Researcher: What surface does this nanobody cover? Its target is an RNA-binding S4 domain-containing protein from Arcanobacterium.

Target: MEECALRLPVKLGQFLKIVNWAESGGEARALIQSGAVEVNGAPEIRHSHQLQEGDVVALKAENGMPAAAIDTYRLVAQ

Starting nanobody: QVQLQESGGGLVQAGGSLRLSCAASGNLGRILRMGWYRQAPGKERELVAGINRIGIIKYADSVKGRFTISRDNAKNTVYLQMNSLKPEDTAVYYCAVFVIRGGATVIVLEYWGQGTQVTVSS

Modeller: It covers a helical patch and nearby loops, including the target's acidic E23 and E27 and nonpolar L31 and I70. All structures and outcomes here are computed, not measured. Numbering runs sequentially along each chain, not by an antibody scheme. Each variant is compared with its parent, the best design so far.

Researcher: Binder R53 in CDR2 grazes target N20 and E23, while G102 in CDR3 has no steady contact. Would one expect R53→N/G102→S to bind less well?

Modeller: No, better binding is expected, and this becomes the parent. N53 packs against target N20 and hydrogen-bonds to its backbone, while S102 hydrogen-bonds to target E27. Binder N52 also gains a bond to target Y73. Short polar groups seem well placed here, though neither mutation can be credited alone.

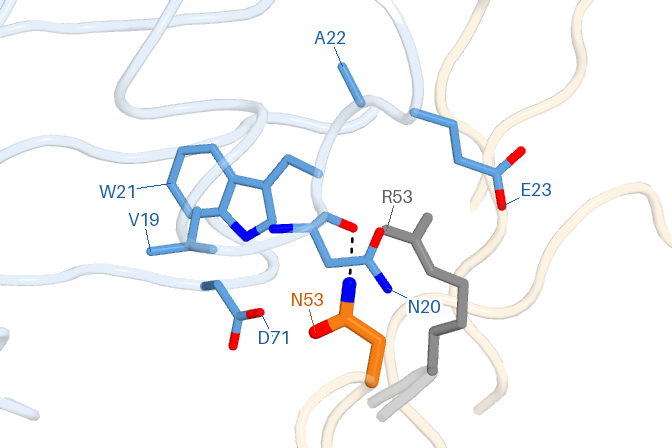
R53→N beside target N20 and E23, with the old side chain gray, the new one orange and target residues blue. These views use one predicted model apiece and draw its polar contacts as dashes; some don't hold up in repeat predictions, and the text doesn't count them.

Researcher: In CDR3, F98 rests on target I70, and V106 on target A30 and L31. Is predicted binding impaired by F98→Y/V106→F?

Modeller: No, it's preserved, and the parent stays. Y98 adds target A61, while F106 trades L31 for E27. Lost contacts, including binder S102's hydrogen bond, may offset any gain.

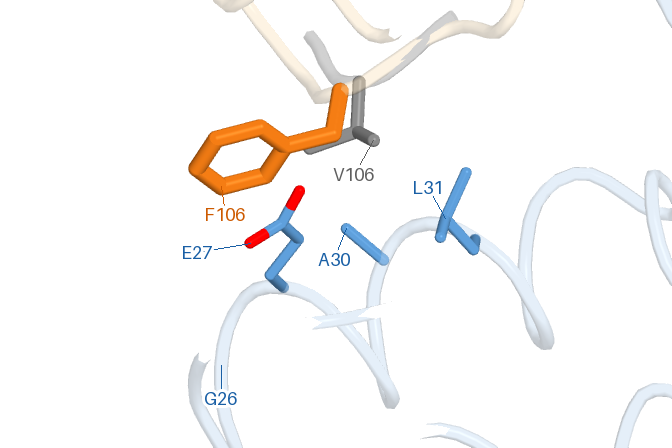
V106→F with target E27, A30 and L31.

Researcher: CDR2's N52 hydrogen-bonds to target Y73. How does predicted affinity change with N52→D?

Modeller: It holds steady, so N52 stays. D52 only brushes target N20, and binder N53 loses its contacts there. Binder K58 may compensate by bonding to target D71 and Y73.

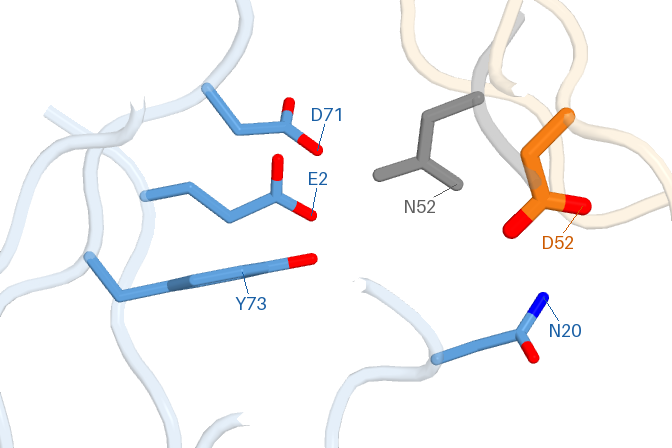
N52→D with target N20, D71 and Y73.

Researcher: CDR3's V108 lies against target L59, K60, A61 and I70, pairing backbones with E62. Would one anticipate weaker binding from V108→L?

Modeller: No, comparable binding is anticipated, and V108 stays. Leucine touches target L31, L59 and I70 without the backbone pairing, apparently an even trade.

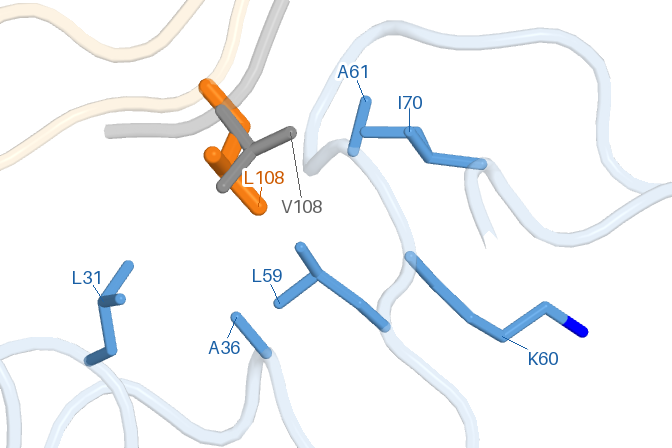
V108→L with target L31, L59, A61 and I70.

Researcher: Does F98→I, replacing the ring against target I70, impair modelled binding?

Modeller: No, it's about the same, and the parent is unchanged. I98 has no steady contact, suggesting that the ring's packing is dispensable.

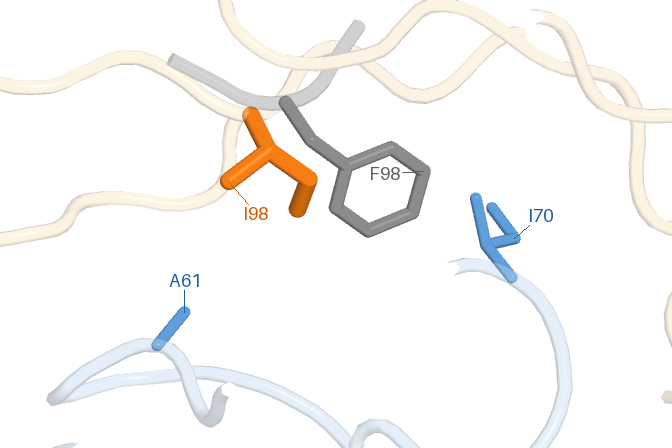
F98→I with target A61 and I70.

Researcher: CDR1's L32 lightly touches target N20, W21 and L59. What does L32→P do to predicted affinity?

Modeller: It falls, so L32 stays. No reliable bound arrangement emerges. Proline restricts the backbone and may distort the loop.

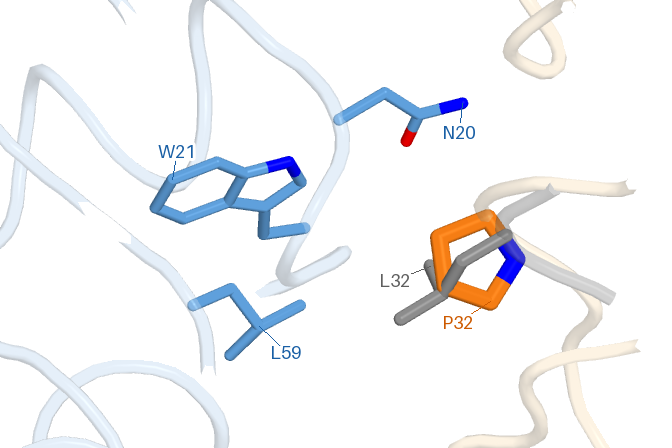
L32→P with target N20, W21 and L59.

Researcher: Would L32→I/S102→R be expected to bind less well? It changes that leucine and the serine bonded to target E27.

Modeller: No, similar binding is expected, and neither is kept. I32 settles against target L59 and I70, while R102 only skims E27 despite its opposite charge. Added packing may balance the lost bond.

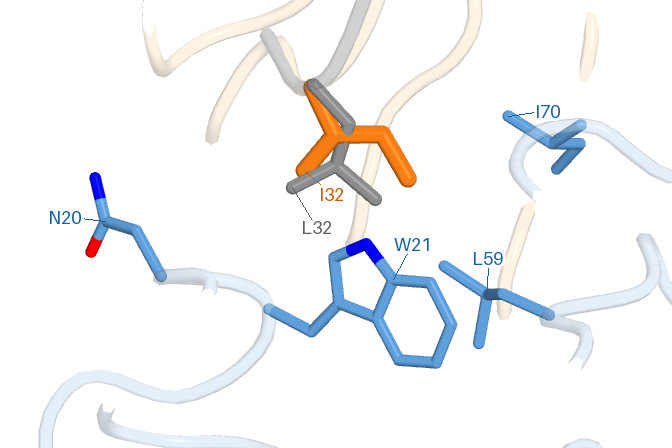
L32→I with target W21, L59 and I70.

Researcher: CDR2's I56 makes glancing contact with target E2 and Y73. Is predicted binding hurt by I56→T?

Modeller: No, it's preserved, and I56 stays. Threonine just brushes E2, so this position seems to tolerate a smaller, polar side chain.

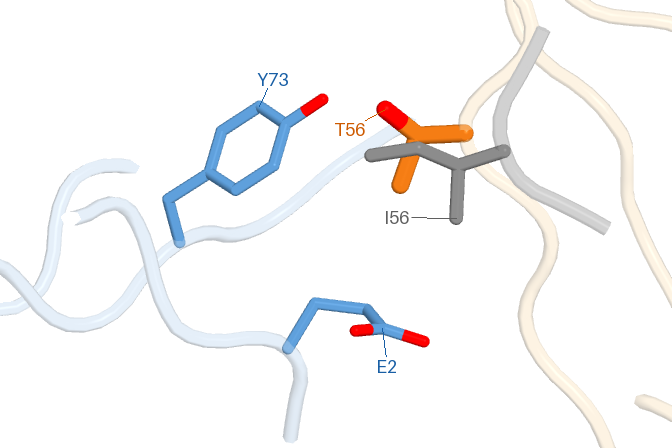
I56→T with target E2 and Y73.

Researcher: CDR1's R30 forms salt bridges with target E23 and E27, and CDR3's I107 leans on target E62. Describe predicted affinity after R30→D/I107→Y.

Modeller: It falls sharply, with no dependable pose, and both are dropped. Aspartate would face like charges, a plausible cause, though the tyrosine could contribute.

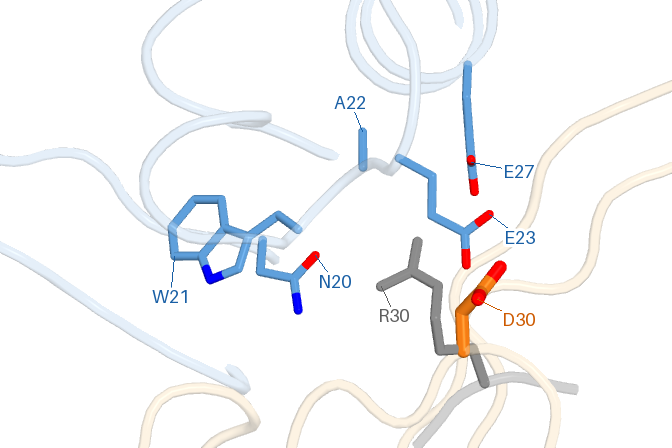
R30→D with target E23 and E27.

Researcher: CDR3's I100 sits against target E27 and L31. Would one anticipate weaker binding from I100→P?

Modeller: Yes, weaker binding is anticipated, so I100 stays. The pose becomes uncertain, perhaps because proline reshapes the loop and offers the helix less side chain.

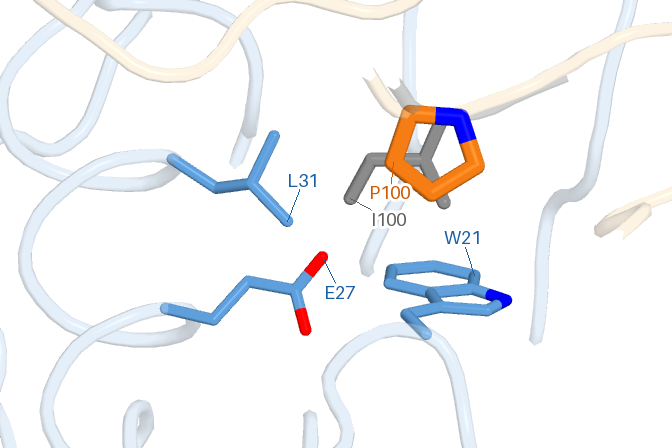
I100→P with target W21, E27 and L31.

Researcher: CDR2's I54 contacts target N20. Does I54→L impair predicted binding?

Modeller: Not at all; it's enhanced, giving a new parent. L54 reaches target V19 as well as N20. Branching farther from the backbone probably suits this spot.

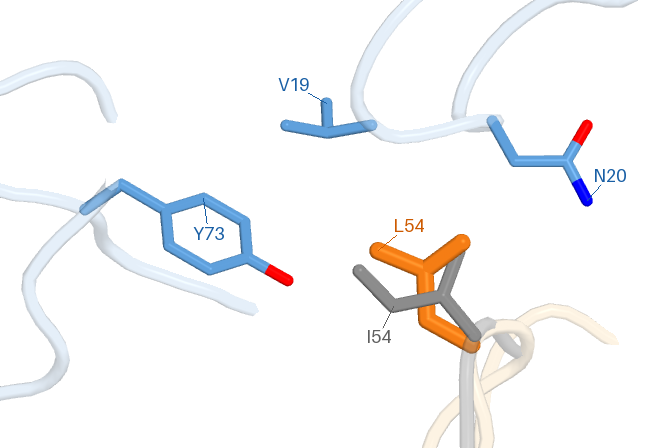
I54→L with target V19, N20 and Y73.

Researcher: How does predicted affinity respond to R30→V, replacing the arginine paired with target E23 and E27?

Modeller: It drops steeply, and R30 stays. No trustworthy pose is found. Valine cannot form salt bridges, so losing the positive charge appears costly even without introducing repulsion.

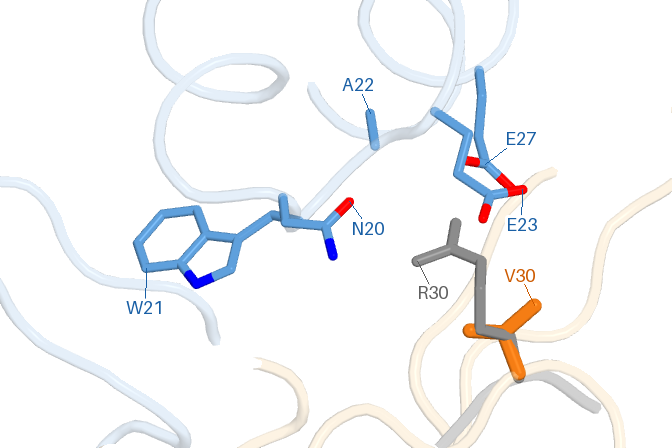
R30→V laid onto the parent's pose, with target E23 and E27.

Researcher: Binder N53 packs against target N20 and bonds to its backbone. Would one expect N53→L to bind less well?

Modeller: Yes, much weaker binding is expected, so N53 stays. Leucine keeps the packing but cannot make the hydrogen bond, which probably matters more than bulk.

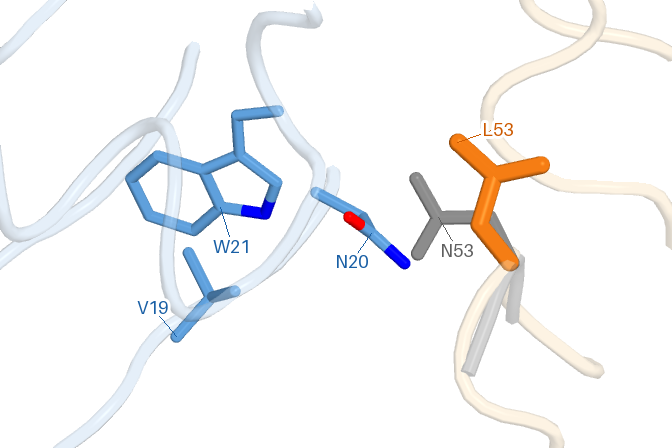
N53→L with target V19, N20 and W21.

Researcher: Is modelled binding impaired by L32→K, where leucine grazes target N20, W21 and L59?

Modeller: Yes, severely, and L32 stays. Lysine bonds to target N20's backbone, but binder I100 loses contact with target E27. Since isoleucine was tolerated, the likely trouble is placing a charge in largely nonpolar surroundings.

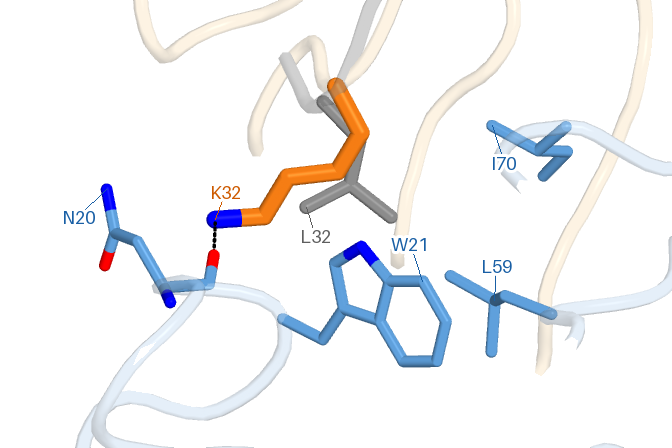
L32→K with target N20, W21, L59 and I70.

Researcher: Binder F98 packs against target I70. Describe the change in predicted affinity with F98→L.

Modeller: It rises greatly, and this becomes the parent. L98 only brushes target L59, A61 and D71. Binder K58 gains packing on target I70, while binder R33 loses its bond to that residue's backbone. Leucine may let its neighbours settle, but the contacts don't explain so large a gain, or why isoleucine gave none.

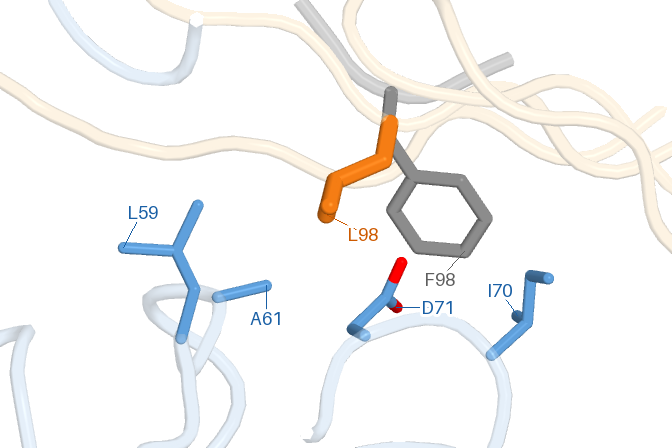
F98→L with target L59, A61, I70 and D71.

Researcher: Binder I100 touches target E27 and L31, and binder V106 touches target A30 and L31. Would one anticipate weaker binding from I100→L/V106→I?

Modeller: No, comparable binding is anticipated, and neither is kept. L100 retains only L31, I106 adds E27, and binder S102 loses its hydrogen bond. The helix stays covered by nonpolar side chains, which may suffice.

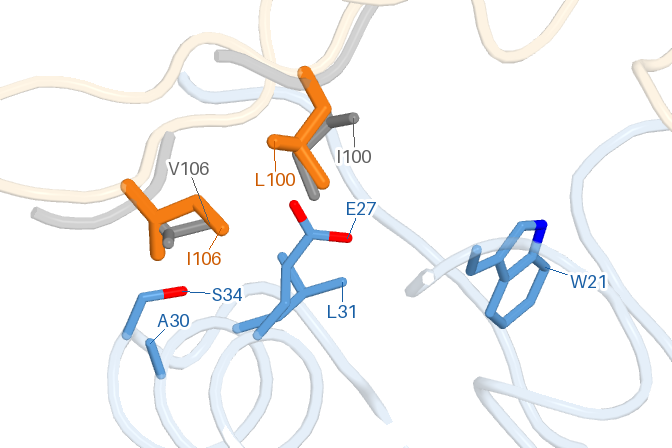
I100→L/V106→I with target E27, A30 and L31.

Researcher: CDR1's R33 now packs on target I70 and forms a salt bridge with D71, while binder I107 touches target E62. Does R33→Y/I107→F impair predicted binding?

Modeller: Yes, heavily, so the parent stays. Y33 lies against target A68 and I70, and F107 still meets E62. Binder R30 gains bonds to the target's backbone, but the D71 salt bridge disappears. That loss is a likely cause, though the mutations aren't separated.

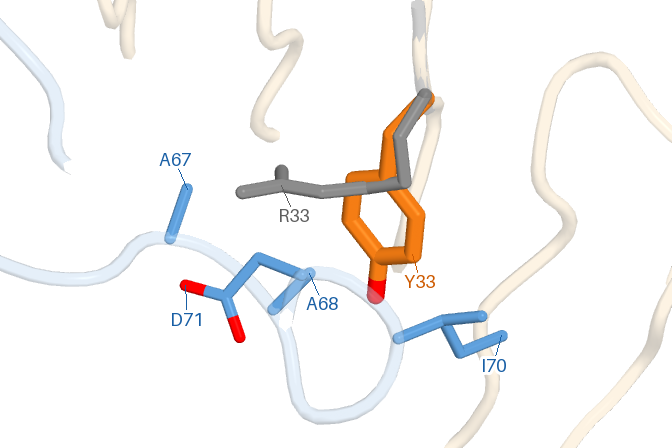
R33→Y with target A68, I70 and D71.

Researcher: CDR1's L28 has no steady contact, and CDR2's K58 lies along target A69 and I70. What happens to predicted affinity with L28→I/K58→D?

Modeller: It falls a long way, and both are dropped. I28 likewise makes no steady contact, while D58 sits near the like charge of target E2. Binder R33 and N53 lose packing. Repulsion plausibly contributes, though an effect of I28 can't be excluded.

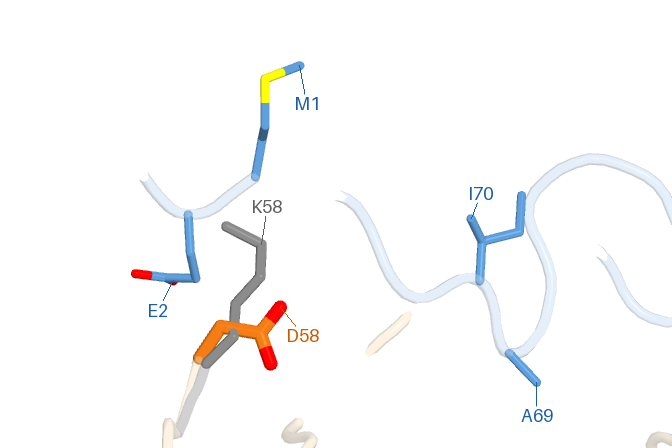
K58→D with target E2, A69 and I70.

Researcher: Which design comes out best overall?

Modeller: The one carrying R53→N/I54→L/F98→L/G102→S. It has a confidently modelled interface and is predicted to bind far better than the start.

Final nanobody: QVQLQESGGGLVQAGGSLRLSCAASGNLGRILRMGWYRQAPGKERELVAGINNLGIIKYADSVKGRFTISRDNAKNTVYLQMNSLKPEDTAVYYCAVLVIRSGATVIVLEYWGQGTQVTVSS

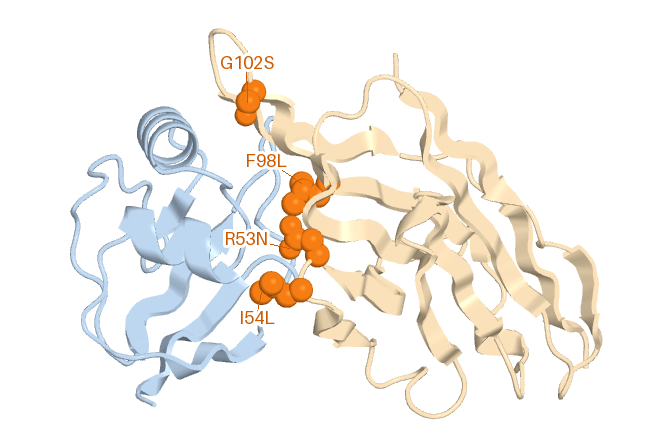
The final complex, with the target pale blue, the binder pale orange and side chains that differ from the start as orange spheres.

Researcher: What does this target want from a binder?

Modeller: The predictions favor positive charge facing its acids, most clearly binder R30 against target E23 and E27, and probably R33 against target D71. Binder K58 lies along target A69 and I70. Short polar side chains fit where they can hydrogen-bond, especially N53 to target N20's backbone, with S102 to target E27 and N52 to target Y73 more replaceable.

They also favor aliphatic side chains: binder L54 against target V19, I100 and V106 over target L31, and V108 beside target L59 and A61. Leucine is preferred at binder 98 despite little direct contact.

They argue against proline at binder 32 or 100, lysine at 32, leucine at 53 and loss of arginine at 30. Less certainly, they discourage acidic side chains at 30 or 58, and aromatic rings at 33 or 107.